Design review of a nanobody against RNase H from Lactobacillales

Target, RNase H: MIRLYVDASTKGNPGPCGVGIVILKDQEQLQISQPLVHNYTNHEAEFIALITGLNILLEHHWENEWVSIHSDSKIVVQSIEKQYTKKPEFQKLLKGALQQLQKFPLHSLTWIPEKQNQGADHLARQALQKRLKE

Starting nanobody, numbered sequentially along the chain: DVQLVESGGGVVQPGGSLRLSCVASGYDLSGNYVGWYRQAPGKEREKVAHIYGIDYTWYADSAKGRFTISRDESKNTVYLQMNSLRPEDTAAYYCRARDFINGKDYWGQGTLVTVSS

Here is the predicted structure of the unmutated complex.
């Protein structure tokens, strides 16, 4: 079983971004802090954080594990659960996320409060700070 | 246009060292995934090392303790320092960049490393 936590941090809306990812597998913990090259809105960055986390799992060939996914973005979780969004600006990112999720036969996506996502939040803020120093 | 260009390959004696470089144009390597792969004749391509995020690194068991991956963001370059080279390290070495947002891979054309006495 894998637990995946994703978060994003932005300065401005849109603005520079970083994503933070925590992966817990067996007794291992992977902590990834990734600055983004382009500017995004805060909601776009949350979708990108999910897509990035899933692509990291695919890079490790862990798609056949039971993956429990956690996000503190209600828009991301609700859009994935409904498989649609009213907002045109998110439709391409939602489609990309759904395409990646299809590669994980055993997954769940759960909304969590920001207080319960502090590890991923810290990594996202760290990545944002590196992006701002560029 | 995205282009990755490897360099630094050559012929070296066992125990020697080489430093491979992967220079990118049209793609910013800062924070993004870059991996070094190799393919010996008659064998499948294998991952040797990767780096992404803020210096998150991984090494294959065959490379641990001998190879070091690093990044110079000011030159948009990723390096593979190879020490204590062995004949079994003989291969074509490839740089791969993966855009985790769109899932697209970019490959260099490779640089040849030959380890022989």
């Amino acid at each position: 079983m894998i637990r995946l936590y994703v978060d994003a941090s932005t300065k401005g809306n849109p603005g520079p971004c970083g994503v933070g990812i925590v992966i817990l597998k067996d007794q291992e913990q992977l902590q990834i802090s990734q600055p983004l090259v382009h500017n995004y809105t805060n909601h776009e960055a949350e979708f990108i954080a999910l897509i990035t986390g899933l692509n990291i799992l695919l890079e490790h060939h862990w798609e056949n594990e039971w993956v429990s996914i956690h996000s503190d973005s209600k828009i991301v979780v609700q859009s994935i659960e409904k498989q649609y969004t009213k907002k045109p600006e998110f439709q391409k990112l939602l489609k990309g996320a759904l395409q990646q999720l299809q590669k994980f036969p055993l997954h769940s996506l759960t909304w969590i409060p920001e207080k319960q996502n502090q590890g991923a939040d810290h990594l996202a803020r760290q990545a944002l700070q590196k992006r701002l120093k560029e | 246009d995205v282009q990755l260009v490897e360099s630094g390959g050559g012929v070296v004696q066992p125990g020697g060292s080489l430093r491979l470089s992967c220079v990118a144009s049209g793609y910013d390597l800062s924070g993004n995934y870059v991996g070094w792969y190799r393919q010996a004749p008659g064998k499948e391509r294998e991952k040797v090392a990767h780096i992404y995020g803020i210096d998150y690194t991984w090494y294959a068991d065959s490379a641990k303790g001998r190879f070091t991956i690093s990044r110079d963001e000011s030159k948009n370059t990723v390096y593979l320092q190879m020490n204590s080279l062995r004949p079994e390290d003989t291969a074509a070495y490839y740089c791969r960049a993966r855009d985790f947002i769109n899932g697209k891979d970019y490959w260099g054309q490779g640089t040849l490393v030959t380890v022989s006495s």

All structures and mutation effects described here are computational predictions, not measurements.

1. The binder mutation G53Y, in CDR2, is predicted to be severely damaging. Glycine sits at the edge of contact with target S33 and Q34, and with tyrosine the nanobody can no longer be placed reliably. A large ring probably has no room so near this target strand. The starting design remains the baseline.

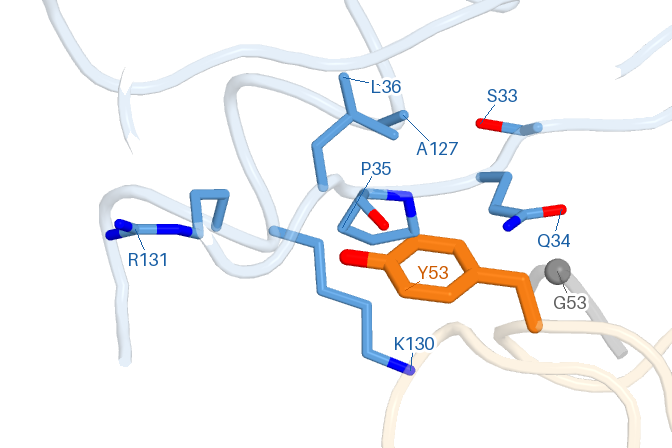
G53Y overlaid on the baseline pose near target S33, Q34, P35 and K130, with the old residue gray, the new one orange and the target blue. In every panel, a dashed line is a polar contact in that particular model; a bond that most other predictions lack is treated as absent in the text.

2. Combining G31T in CDR1, G53R in CDR2 and R96G in CDR3 is predicted to be highly damaging. In the baseline, the two glycines skim the target strand around Q34, and binder R96 forms a salt bridge with target E59. The candidate has no dependable binding geometry. Crowding at the strand and loss of the charge pair are both plausible causes, but cannot be separated.

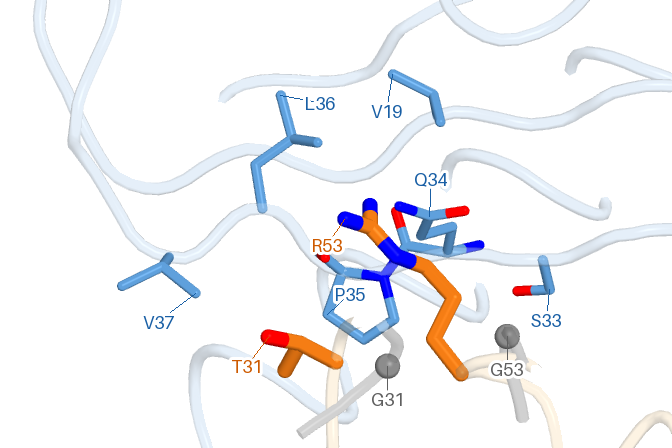
G53R and G31T overlaid on the baseline pose, beside target residues S33 to V37.

3. R98Q, in CDR3, is predicted to be strongly damaging. The arginine only grazes target N55 and E59, yet glutamine leaves the complex without a credible arrangement. Such light contact does not explain so large an effect, although positive charge near target E59 may play a part.

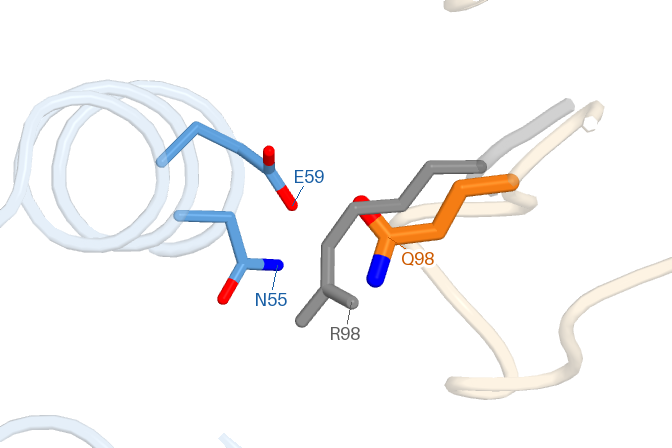
R98Q beside target N55 and E59.

4. G53A, in CDR2, is predicted to do severe damage. Adding just a methyl group where glycine brushes target S33 and Q34 makes the placement of the binder uncertain. Since alanine and tyrosine both fail, the position probably needs either the close approach or the backbone flexibility that glycine allows.

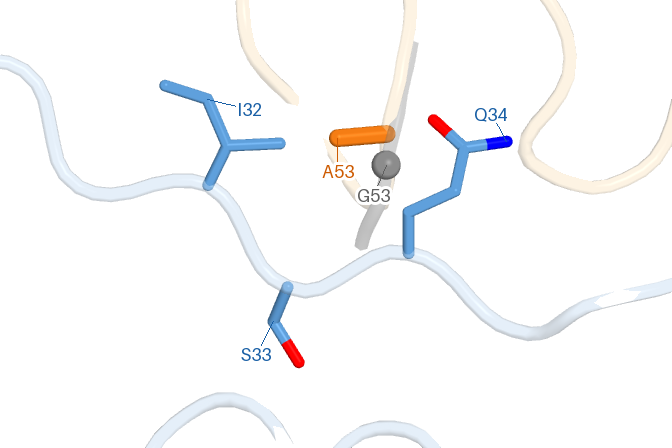
G53A beside target I32, S33 and Q34.

5. Y52F, in CDR2, is predicted to be strongly advantageous. Tyrosine lies against target I32 and I56 and hydrogen-bonds to H60. Phenylalanine gives up that bond, keeps the isoleucine contacts and also meets target Q34 and T52. Nearby, binder Y56 gains contact with target I32 and binder W58 with target H60, while binder F100 loses its backbone hydrogen bond to target N55. Removing the hydroxyl may let the ring settle better into a largely nonpolar patch. This candidate becomes the baseline.

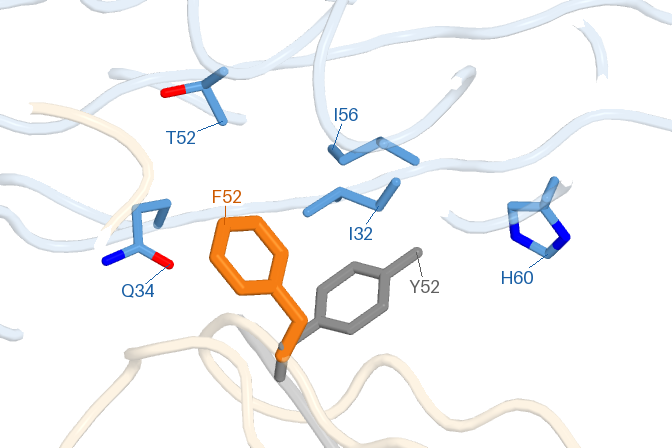
Y52F among target I32, Q34, T52, I56 and H60.

6. The CDR1 mutation N32L is predicted to be advantageous. Asparagine makes marginal contact with target Q34 and V37, and leucine has no consistent target partner. Elsewhere, binder S30 gains a backbone hydrogen bond to target Q34, and the salt bridge from framework K47 to target E59 disappears. The benefit seems indirect, perhaps arising from the shape of the loop. N32L is carried forward.

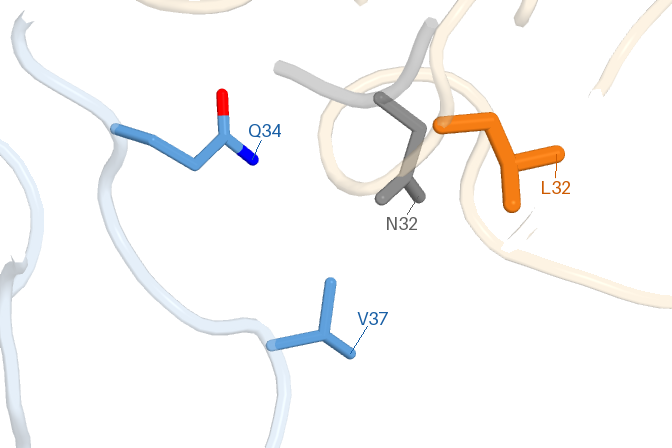
N32L with target Q34 and V37.

7. Together, D28P and Y33L in CDR1 and G103L in CDR3 are predicted to be advantageous. Proline keeps the aspartate's contact with target V37, and L33 stays against target E59 without the tyrosine's hydrogen bond. L103 reaches G96 and Q100 on a target helix, where glycine had no stable contact. Binder Y27 also meets target V37, binder R98 hydrogen-bonds to target N55, and binder K47 recovers its salt bridge with target E59. Added packing and a stiffer CDR1 could both help, but no single mutation can take the credit. All three enter the baseline.

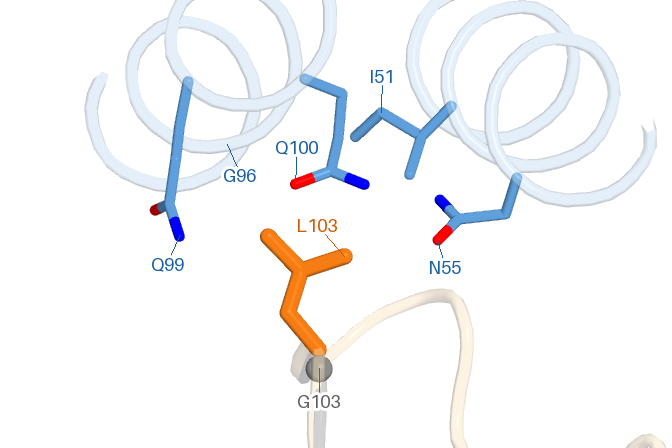
G103L near target I51, N55, G96, Q99 and Q100.

8. A candidate with G31S, G53Y and L103V, one in each CDR, is predicted to be severely damaging. In the baseline, G31 lies lightly against target Q34 and V37, G53 makes a backbone hydrogen bond to Q34, and L103 covers target G96 and Q100. No reliable complex emerges after the changes. G53Y is the natural suspect given candidate 1, though the others may contribute.

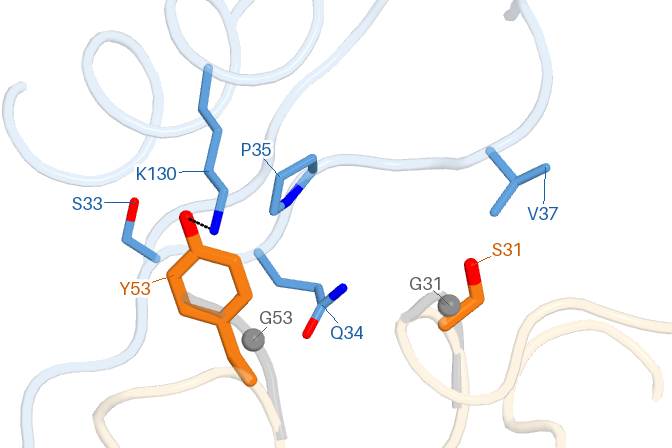
G53Y and G31S near target S33, Q34, P35, V37 and K130.

9. L103H, in CDR3, is predicted to be tolerated. Histidine keeps the contact with target Q100 but not G96. Binder R98 trades its hydrogen bond to target N55 for a salt bridge with target E59, while binder R96 loses its own bridge to E59 and binder F100 stops packing there. The rearrangement brings no net gain, so the baseline keeps leucine.

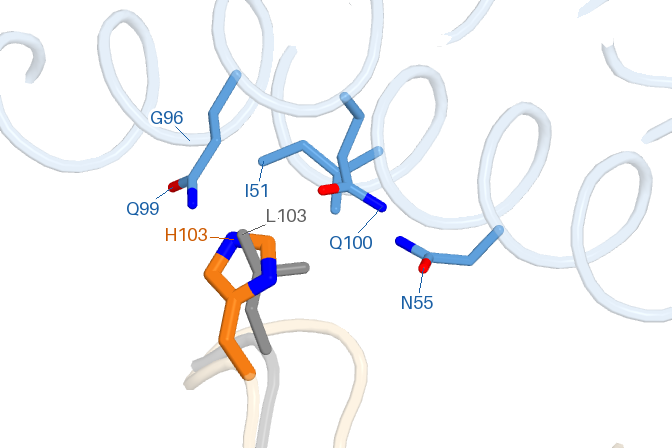
L103H near target I51, N55, G96, Q99 and Q100.

10. In CDR2, F52S is predicted to be highly damaging. Phenylalanine spans target I32, Q34, T52 and I56, whereas the serine candidate cannot be positioned with confidence. A small polar side chain probably leaves this patch between strand and helix without a nonpolar partner.

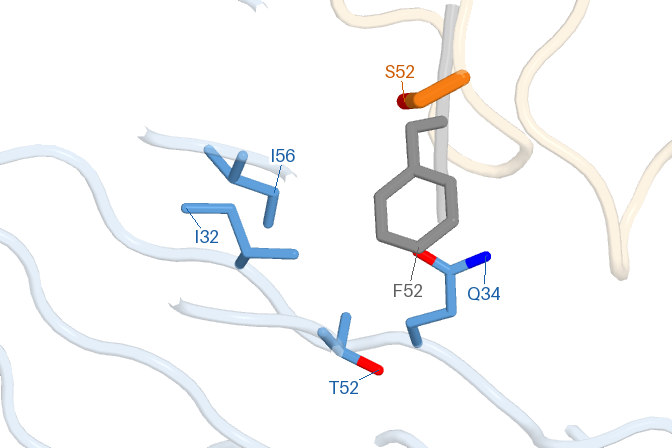
F52S among target I32, Q34, T52 and I56.

11. F52W is predicted to be strongly damaging. Tryptophan retains the contacts with target I32, Q34, T52 and I56 and extends to I21, so lost packing does not explain the result. The larger ring may fit only with strain, or bury its polar NH unfavorably.

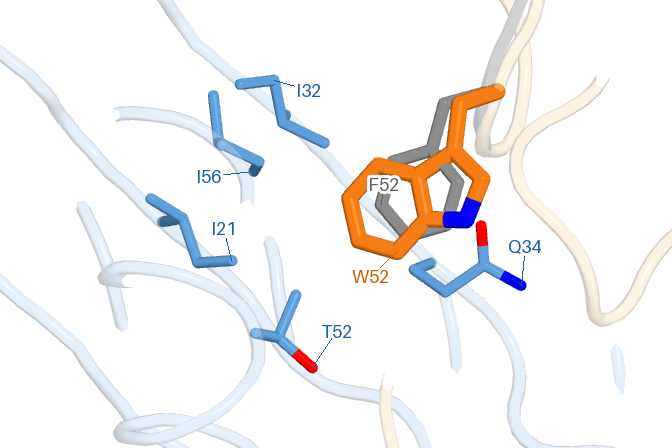
F52W among target I21, I32, Q34, T52 and I56.

12. F52I is predicted to be damaging, though less so than serine or tryptophan. Isoleucine holds on to target I32 and I56 but loses Q34 and T52. Binder Y56 gains packing against target H60, while in CDR3, N102 loses a hydrogen bond to target K92 and L103 leaves target G96. The branched side chain may shift how the whole nanobody sits.

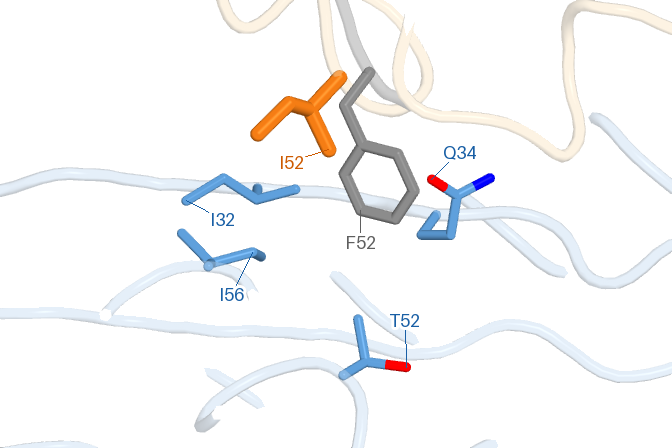
F52I among target I32, Q34, T52 and I56.

13. F52K and I54M in CDR2, with I101T in CDR3, are predicted to do severe damage. In the baseline, F52 fills the patch around target I32 and I56, and I101 rests on target I48. Binder I54 pairs its backbone with that of target S33 and contacts S33, P35, Q126 and K130. The candidate yields no trustworthy arrangement. A lysine charge in the nonpolar patch is a likely cause, but is not tested alone.

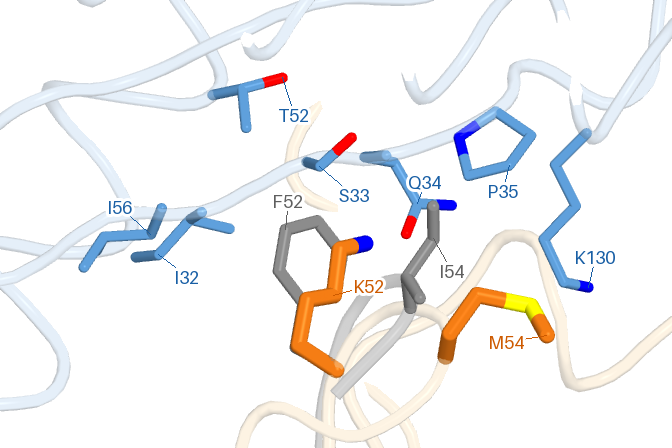
F52K and I54M overlaid on the baseline pose, near target I32 to P35, T52, I56 and K130.

14. Y27F, in CDR1, is predicted to be neutral. Either ring rests against target V37, which suggests that the hydroxyl adds little at this target loop. The baseline keeps tyrosine.

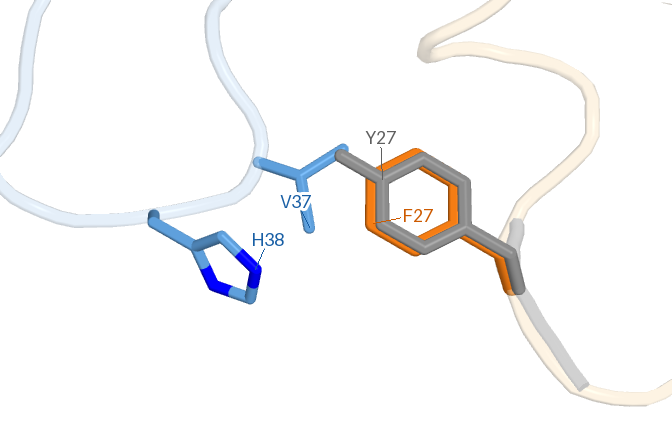
Y27F beside target V37 and H38.

15. L33F in CDR1, with R98Y and L103F in CDR3, is predicted to be tolerated. F33 preserves the packing against target E59. Y98 loses the arginine's hydrogen bond to target N55 and only brushes N55 and E59, while binder F100 gains a backbone hydrogen bond to N55. F103 keeps target G96 and Q100 and adds I51. Gains and losses may cancel, and none of these mutations is carried forward.

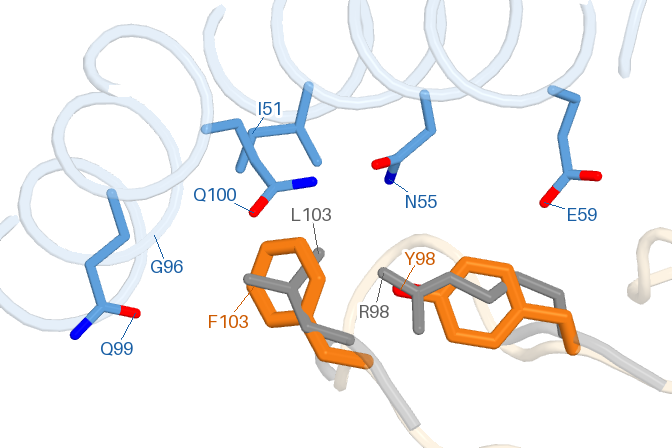
L103F and R98Y near target I51, N55, E59, G96 and Q100.

16. The CDR2 mutation F52V is predicted to be tolerated. Of the phenylalanine's target partners, valine keeps only I32, but binder Y56 gains packing against target H60 and binder I101 against target Y40. The CDR3 contacts lost with isoleucine survive here. That may be why valine fares better, since side-chain size alone does not account for the difference. F52 stays in the baseline.

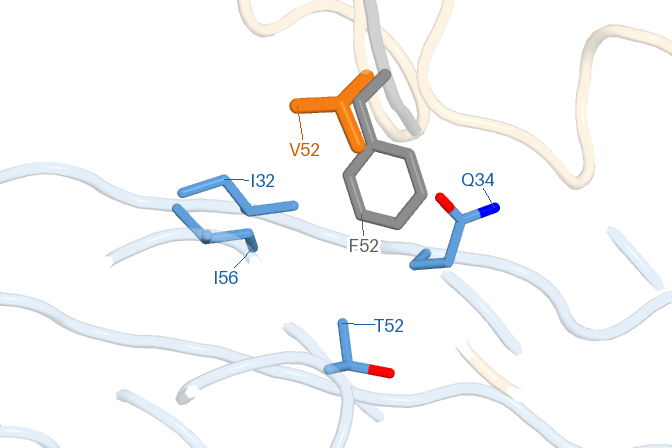
F52V among target I32, Q34, T52 and I56.

17. The combination of S30H in CDR1, I54S in CDR2 and F100Q in CDR3 is predicted to be highly damaging. H30 keeps the backbone hydrogen bond to target Q34. S54 keeps the backbone pairing with target S33 and adds a hydrogen bond to that backbone, but loses the isoleucine's packing. Where F100 lay across target T52, N55, I56 and E59, glutamine merely skims I51, T52 and N55. Binder N102 and L103 lose target K92 and G96, respectively, and framework R71 approaches the like charge of target K130, although binder Y56 gains target I56. Lost nonpolar packing is the likeliest cause, with each mutation's share unknown.

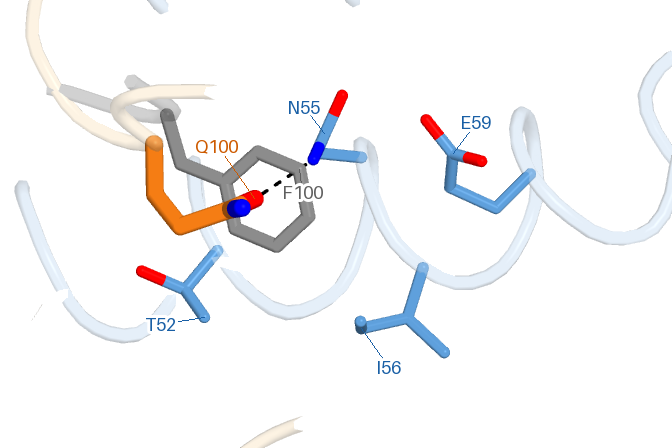
F100Q beside target T52, N55, I56 and E59.

18. I54V, in CDR2, is predicted to be neutral. Valine retains the backbone pairing with target S33 and the packing against S33 and P35, but no longer reaches target Q126 and K130. The strand contacts therefore appear to matter more than those with the neighboring helix. The baseline is unchanged.

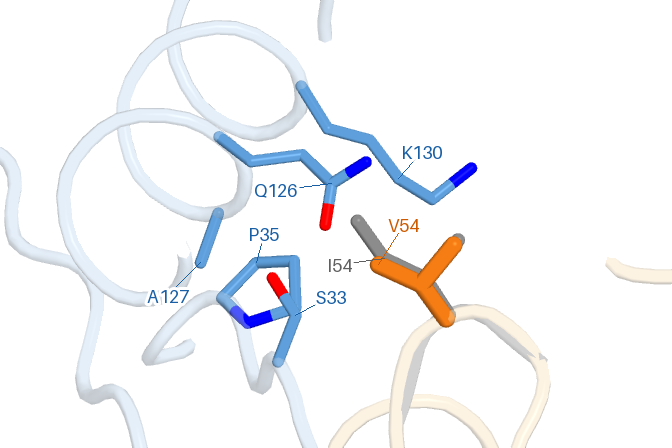
I54V near target S33, P35, Q126, A127 and K130.

The best design overall is candidate 7, which carries D28P, N32L, Y33L, Y52F and G103L. It is predicted to be far better than the starting nanobody, and its interface is modelled with confidence.

Final nanobody: DVQLVESGGGVVQPGGSLRLSCVASGYPLSGLLVGWYRQAPGKEREKVAHIFGIDYTWYADSAKGRFTISRDESKNTVYLQMNSLRPEDTAAYYCRARDFINLKDYWGQGTLVTVSS

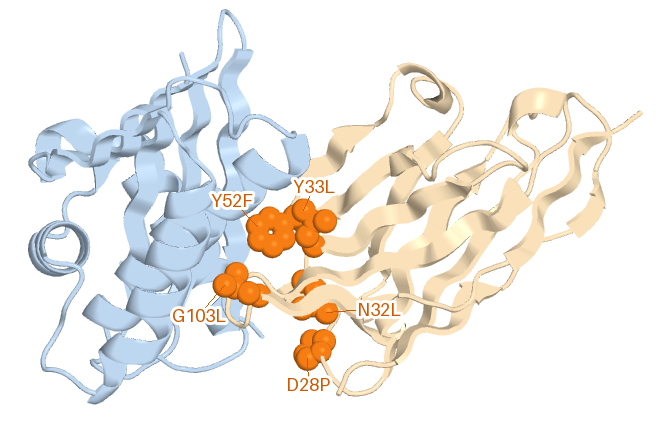
The final complex, with the target pale blue, the binder pale orange and the side chains that differ from the start as orange spheres.

The predictions favor a binder that lies close along the target strand from I32 to P35, held by backbone hydrogen bonds from binder S30, G53 and I54. They favor glycine at binder position 53, where even alanine is severely damaging, and isoleucine or valine at 54. At position 52, facing target I32 and I56, phenylalanine gives the clearest gain and valine does about as well. Nonpolar character alone is not enough there: isoleucine is worse, and tryptophan, like tyrosine and serine, is much worse.

Across the target helices, the favored design places nonpolar CDR3 side chains: F100 against target T52, N55, I56 and E59, I101 against target I48, and L103 against target G96 and Q100. Binder K47 and R96 supply positive charge around target E59, with binder L33 packed against it and binder R98 bonded to target N55. At the margins, binder Y27 and P28 cover target V37, binder Y56 and W58 meet target H60, and binder E73 and N102 pair with target K130 and K92, respectively.

The models leave room for phenylalanine at binder position 27 and histidine at 103, and accept aromatic residues introduced together at 33, 98 and 103. They argue against adding a side chain at 53, placing polar or oversized groups at 52, using glutamine at 98, or making both 54 and 100 polar.